# Side-chain swaps in a minibinder against the PAN1 EH domain

An asparagine sat among the methionine, valine and tyrosine side chains of the binding site, offering hydrogen bonds on a largely greasy surface. It belonged to our target, an EH domain of the actin cytoskeleton-regulatory complex protein PAN1 from Kluyveromyces lactis.

The target sequence: DQAKFEKLFRSVVTPGSNTITGDQCRNILVKSGLQPHQLAKIWTLSDTNKAGVLLFPEFALAMYLVNSVLQGDSIPYELDSRTKAEVSSF

The starting minibinder, 77 residues long: SERERAERILAFFALTMRALAAAVEAPDVSAAARRVFARFATDSFEKAKRQFERQGFTDLVRELERHYEEGIAIIRS

Predicted starting complex, target first:
Amino acid sequence: DQAKFEKLFRSVVTPGSNTITGDQCRNILVKSGLQPHQLAKIWTLSDTNKAGVLLFPEFALAMYLVNSVLQGDSIPYELDSRTKAEVSSF
Amino acid sequence: SERERAERILAFFALTMRALAAAVEAPDVSAAARRVFARFATDSFEKAKRQFERQGFTDLVRELERHYEEGIAIIRS
């Protein structure tokens, strides 16, 4: 379990970095079993700054959206304003 | 099956808690960011717990609670 945690840590948190690339994010999100088009939509929603990388709060949003879809929700068409503001301001 | 689906939900939730806990160890993670992580983790937790309770999967509820408690302590530290 520690080895699994360390592997996950290295795949998400690069020393000296405050962002997560699409490849890093993909390595985590594919473990959900969701289809590529679902993951792409979730990525687009999560990249609220349109930066092509995710800030850590935006990554947290991506994980939340995947959990929500696995639990039976639809991928939302758009984020509510509170959520967008919360994850964009970093 | 419903049980297999619930197990997939649990597995990804566990991964979520580990990933968010790892993310707060990054340099310069603010208190505001920690609150966002905690809100997302807690919302995911509560929804999965209600679902597992309705399905009678009490063993999965206990595992879900363990992952949540371990991760949320780090996120809020």

All structures and outcomes here came from computation, not from experiment.

The binder's first helix laid Phe12 against target Met63, Val66 and Leu70, while its Thr16 hydrogen-bonded to that asparagine, Asn67. Its second helix set Phe40 against target Leu61 and Tyr64. Each step was compared with the best design so far, the parent sequence, and every swap was in the binder.

## Phe37→Ile and Ser44→Asn

Phe37→Ile with Ser44→Asn, both in the second helix, was predicted to be slightly favorable for binding. Isoleucine kept target Phe56 and Ala60 but gave up Pro57. Asparagine, longer than serine, added packing against target Tyr64 and a hydrogen bond to its backbone, which may have helped. This became the parent sequence.

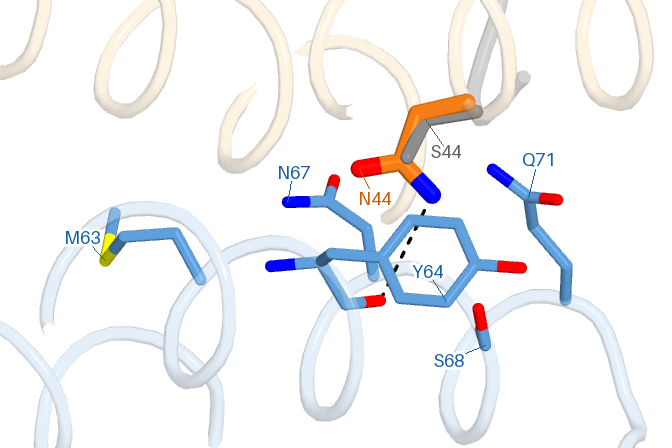
Ser44→Asn, with the old side chain gray, the new one orange, and target residues including Tyr64 and Asn67 blue. Each close-up shows one of several predicted models, with close polar atoms joined by dashes; the text follows the consensus of the predictions, so the two can differ.

## Asp43→Trp and Asn44→Trp

Asp43→Trp with Asn44→Trp likely disfavored complex formation, by a large computed margin. Both original residues had rested on target Tyr64, and now the binder could not be placed reliably. Adjacent indole rings were perhaps too bulky here. The parent sequence stayed.

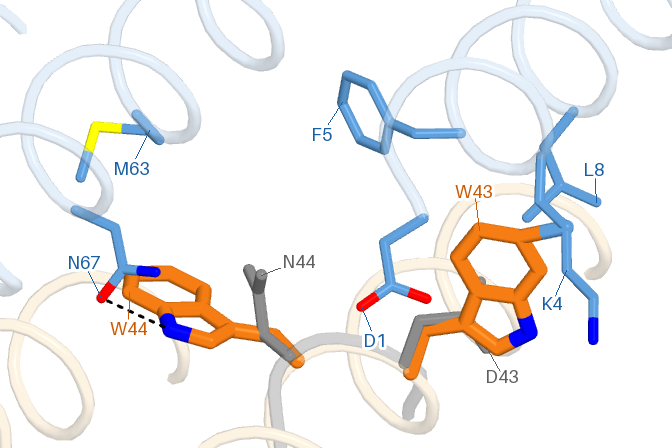
Asp43→Trp and Asn44→Trp, with the old binder overlaid on the new pose, and target Phe5, Leu8, Met63 and Asn67.

## Thr16→Leu and Asn44→Ser

One swap in each helix, Thr16→Leu and Asn44→Ser, left predicted binding about as it was. Leucine still touched target Met63 but had no hydroxyl for Asn67. Serine let go of target Tyr64 and made a backbone hydrogen bond to Asn67. A new salt bridge from binder Arg18 to target Glu6 may have compensated. Neither swap was kept.

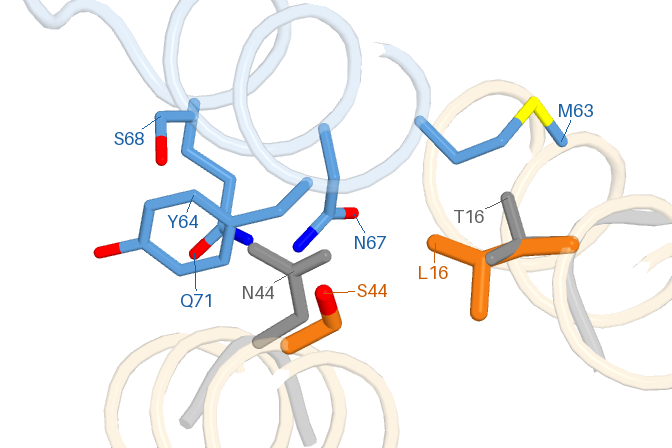
Thr16→Leu and Asn44→Ser beside target Met63, Tyr64 and Asn67.

## Phe40→Val and Lys47→Leu

Phe40→Val with Lys47→Leu was modelled as unfavorable for binding. Phenylalanine had spanned target Ala60, Leu61, Tyr64, Thr83 and Val87, whereas valine reached only Ala60. Leucine lay against target Tyr64, Ser68 and Gln71 but could not replace lysine's salt bridge to Asp73. That lost charge pair may have mattered, though it was not tested alone. Both swaps were dropped.

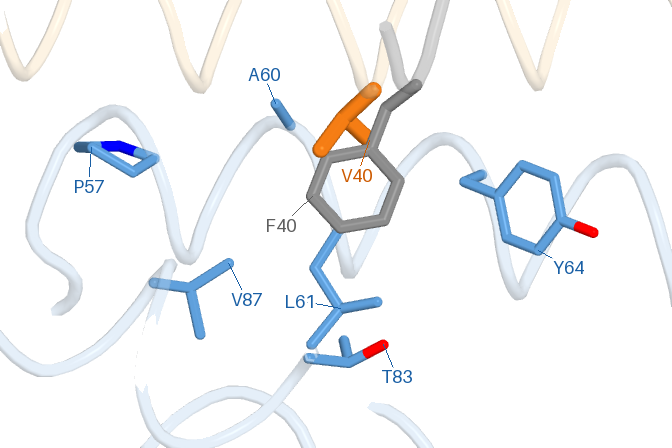
Phe40→Val facing target Ala60, Leu61, Tyr64 and Val87.

## Arg5→Gln and Asp43→Met

Arg5→Gln with Asp43→Met was expected to leave complex formation essentially unaffected. Early in the first helix, glutamine preserved arginine's hydrogen bond to the backbone of target Leu70 but lost the one to Gln71. Methionine leaned on target Tyr64 as aspartate had, apparently adding little. The parent sequence remained.

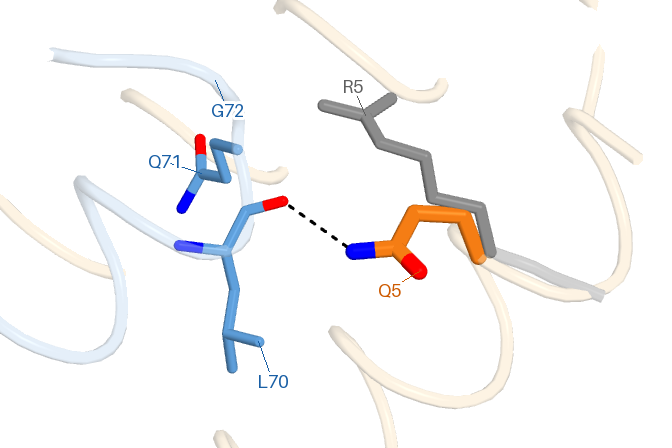
Arg5→Gln near target Leu70, Gln71 and Gly72.

## Thr16→Leu and Val36→His

Thr16→Leu and Val36→His, on separate helices, weakened predicted binding. Leucine exchanged target Met63 and Asn67 for Ala60. Valine had packed against target Glu86 and Phe90, but histidine only grazed Glu86 and Ser89, and the binder shifted. The larger, more polar ring may have fitted poorly. Neither swap was retained.

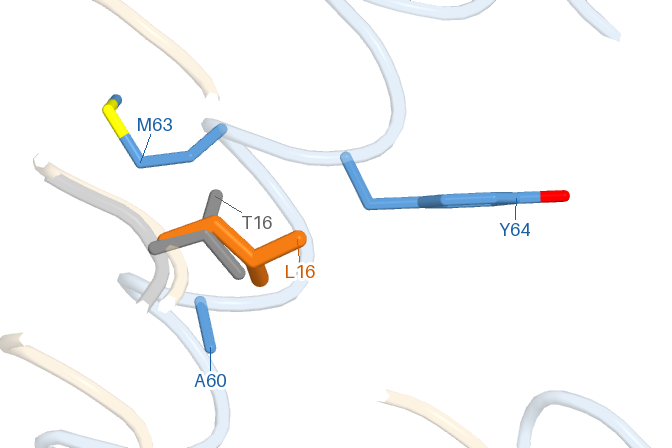
Thr16→Leu, with the old binder overlaid on the new pose, and target Ala60, Met63 and Tyr64.

## Phe12→Ser and Ala19→Leu

Phe12→Ser with Ala19→Leu, both in the first helix, was modelled as roughly neutral for binding. Serine traded the ring's broad packing for a hydrogen bond to target Asn67. Leucine kept alanine's target neighbors, Phe9 and Phe59, and added Phe5 and Ile28. Packing gained in one place plausibly offset packing lost in another. The pair was set aside.

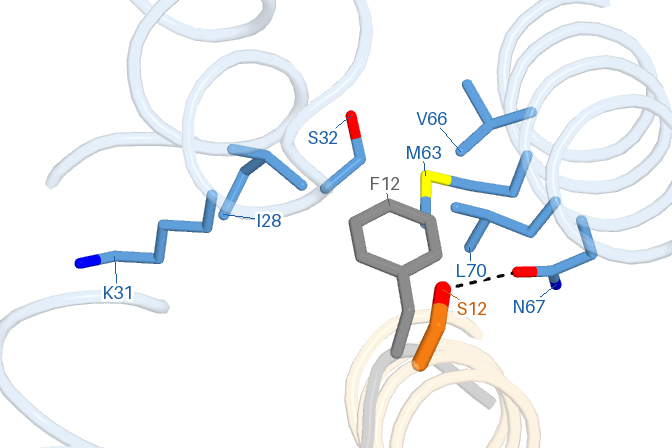
Phe12→Ser among target Lys31, Met63, Asn67 and Leu70.

## Thr16→Ser and Ala23→Tyr

Thr16→Ser with Ala23→Tyr was predicted to strongly disfavor complex formation. Yet serine retained target Met63 and Asn67, and tyrosine, like alanine, touched target Phe56. Binder Phe12 and Leu15 slipped off target Lys31, but the contacts hardly explained so large a fall. Neither swap went forward.

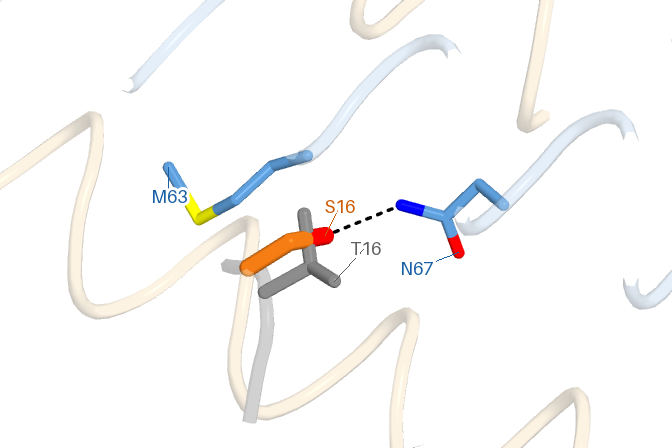
Thr16→Ser with target Met63 and Asn67.

## Phe12→Ile and Ala22→Leu

The first-helix swaps Phe12→Ile and Ala22→Leu greatly weakened computed binding. Isoleucine no longer reached target Met63 or Val66, and binder Thr16 lost its hydrogen bond to target Asn67. Leucine added target Val13 to alanine's contact with Phe9. Together they may have seated the helix less well, and both were discarded.

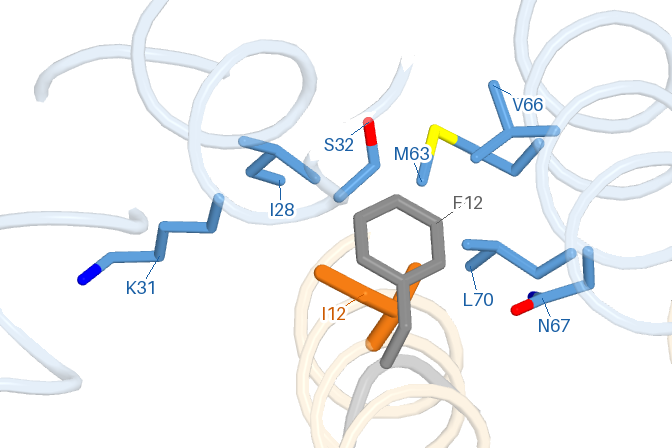
Phe12→Ile among target Lys31, Met63, Val66 and Asn67.

## Phe40→Ser and Asn44→Ser

Phe40→Ser with Asn44→Ser was predicted to be about neutral for binding. Both positions released target Tyr64, with the first serine keeping only Ala60 and the second only Asn67. The contacts did not explain why so much lost packing cost so little. The parent sequence stood.

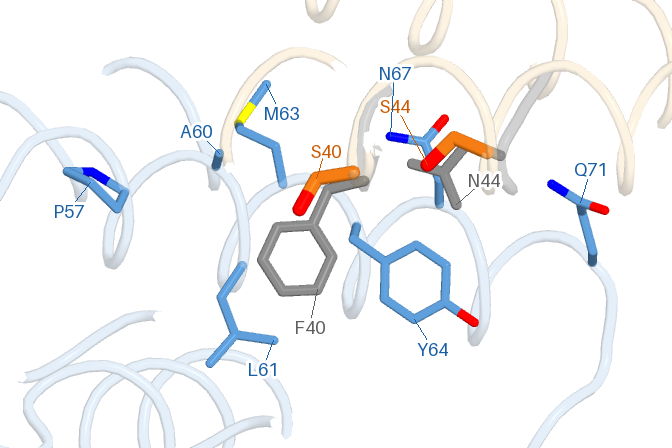
Phe40→Ser and Asn44→Ser opposite target Ala60, Leu61, Tyr64 and Asn67.

## Ala23→Arg and Arg39→Asp

Ala23→Arg with Arg39→Asp likely disfavored complex formation, by a slight computed margin. The new arginine kept target Phe56, added Val13 and hydrogen-bonded to the backbone of Ser17. In the second helix, aspartate forfeited the salt bridge to target Glu86 and found no lasting partner. That charge reversal may have outweighed the gains. Both swaps were dropped.

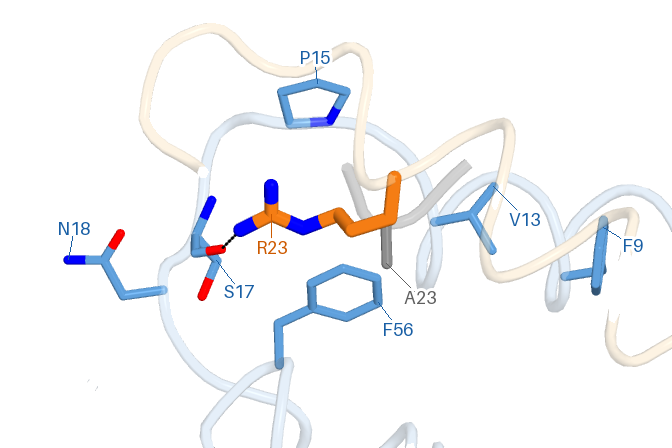
Ala23→Arg near target Val13, Ser17 and Phe56.

## Ala19→Leu and Ala23→Ile

Ala19→Leu and Ala23→Ile, a helical turn apart, strengthened predicted binding. Leucine kept target Phe9 and gained Phe5 and Ile28 while leaving Phe59. Isoleucine picked up target Phe59 and Val13 alongside Phe56. The larger aliphatic side chains probably filled this hydrophobic patch better than the alanines had. This became the parent sequence.

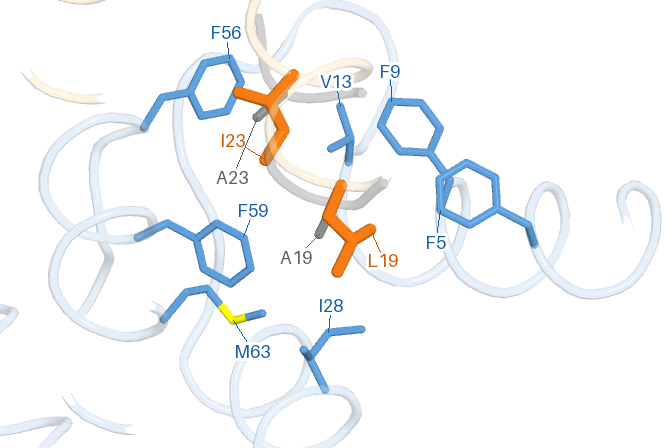
Ala19→Leu and Ala23→Ile among target Phe5, Phe9, Val13, Ile28, Phe56 and Phe59.

## Ala32→Trp and Ala33→Ser

Ala32→Trp with Ala33→Ser, early in the second helix, was computed to be roughly neutral for binding. Both alanines had touched target Phe90. Tryptophan instead met target Glu86 and Ser89, hydrogen-bonding to the Glu86 backbone, while serine met Pro57. It seemed an even trade, and neither swap was kept.

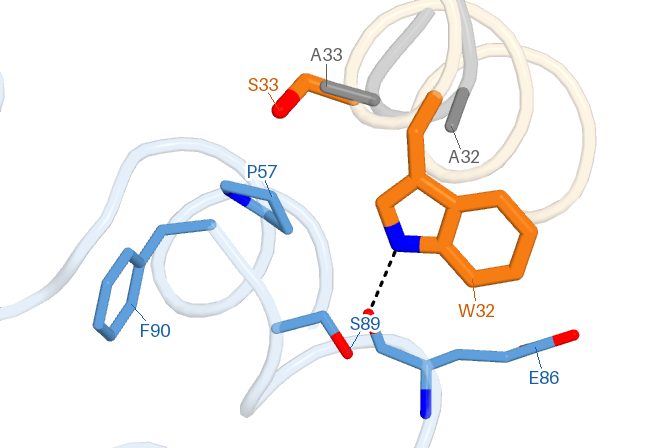
Ala32→Trp and Ala33→Ser beside target Pro57, Glu86, Ser89 and Phe90.

## Arg18→Ile and Ala48→Leu

Arg18→Ile with Ala48→Leu, one in each helix, was expected to leave complex formation largely unaffected. Isoleucine exchanged target Phe5 for Leu8, and leucine rested on target Gln71, which alanine had only brushed. Binder Leu19 moved from target Phe5 and Phe9 to Leu8 and Val12, suggesting that packing was merely redistributed. The parent sequence remained.

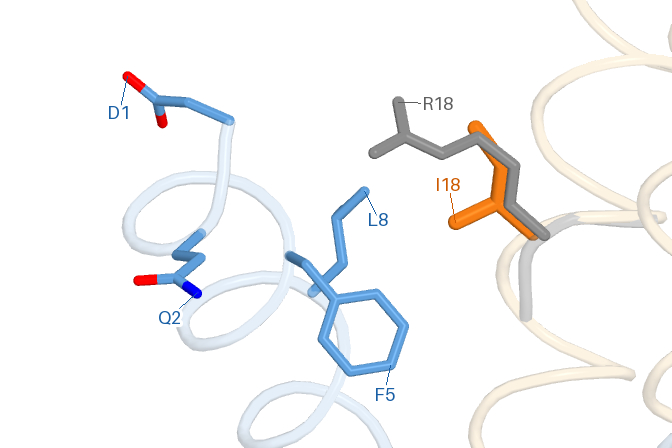
Arg18→Ile near target Gln2, Phe5 and Leu8.

## Ala22→Arg and Lys47→Arg

Two arginine swaps, Ala22→Arg and Lys47→Arg, strengthened modelled binding. Binder Arg22 kept target Phe5 and Phe9 and added a salt bridge to Glu6. Binder Arg47 preserved lysine's contact with target Gln71 and its bridge to Asp73. The new charge pair was a plausible contributor, though neither swap was tested alone. Both were kept.

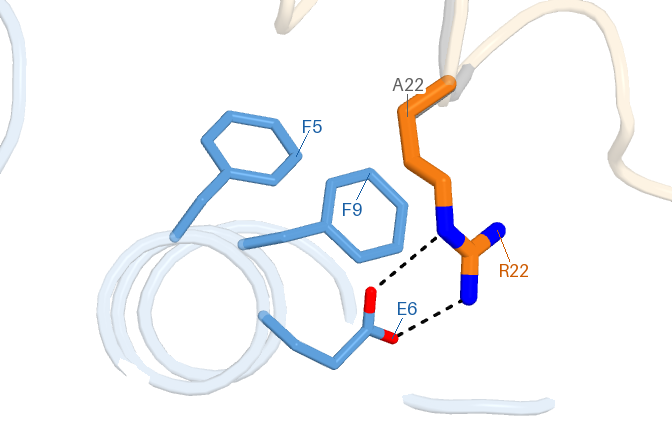
Ala22→Arg beside target Phe5, Glu6 and Phe9.

## The combined swaps

The best design carried Ala19→Leu, Ala22→Arg, Ala23→Ile, Phe37→Ile, Ser44→Asn and Lys47→Arg. It was predicted to bind far better than the start, with a confidently modelled interface.

Its sequence: SERERAERILAFFALTMRLLARIVEAPDVSAAARRVIARFATDNFERAKRQFERQGFTDLVRELERHYEEGIAIIRS

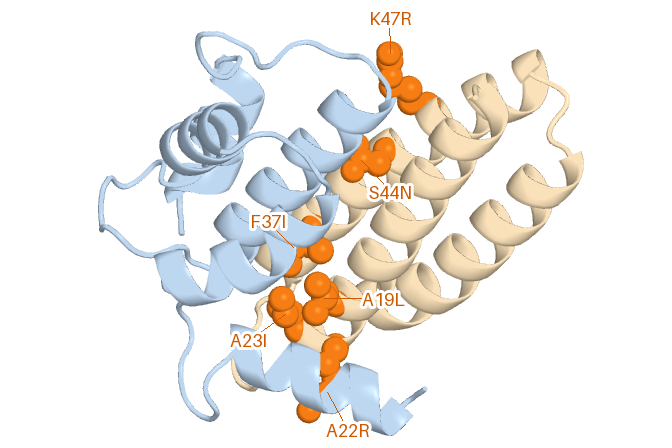
The whole complex, target pale blue and binder pale orange, with side chains that differ from the start as orange spheres.

So what did this target want? The predictions favored medium-sized aliphatic side chains at binder positions 19 and 23, against the target's phenylalanine-rich patch, and positive charges at 22, 39 and 47, facing target Glu6, Glu86 and Asp73. Around target Asn67, they favored a design with compact hydrogen-bonding residues at binder positions 16 and 44. Binder Phe12 and Phe40 packed most broadly, although each gave way to serine in one pairing at little predicted cost.

The predictions argued against adjacent tryptophans at binder positions 43 and 44, and against pairs that removed the positive charge at 39 or 47. Pairs that put isoleucine at 12, tyrosine at 23 or histidine at 36 also fared poorly, but every swap had a partner, so none could be blamed alone.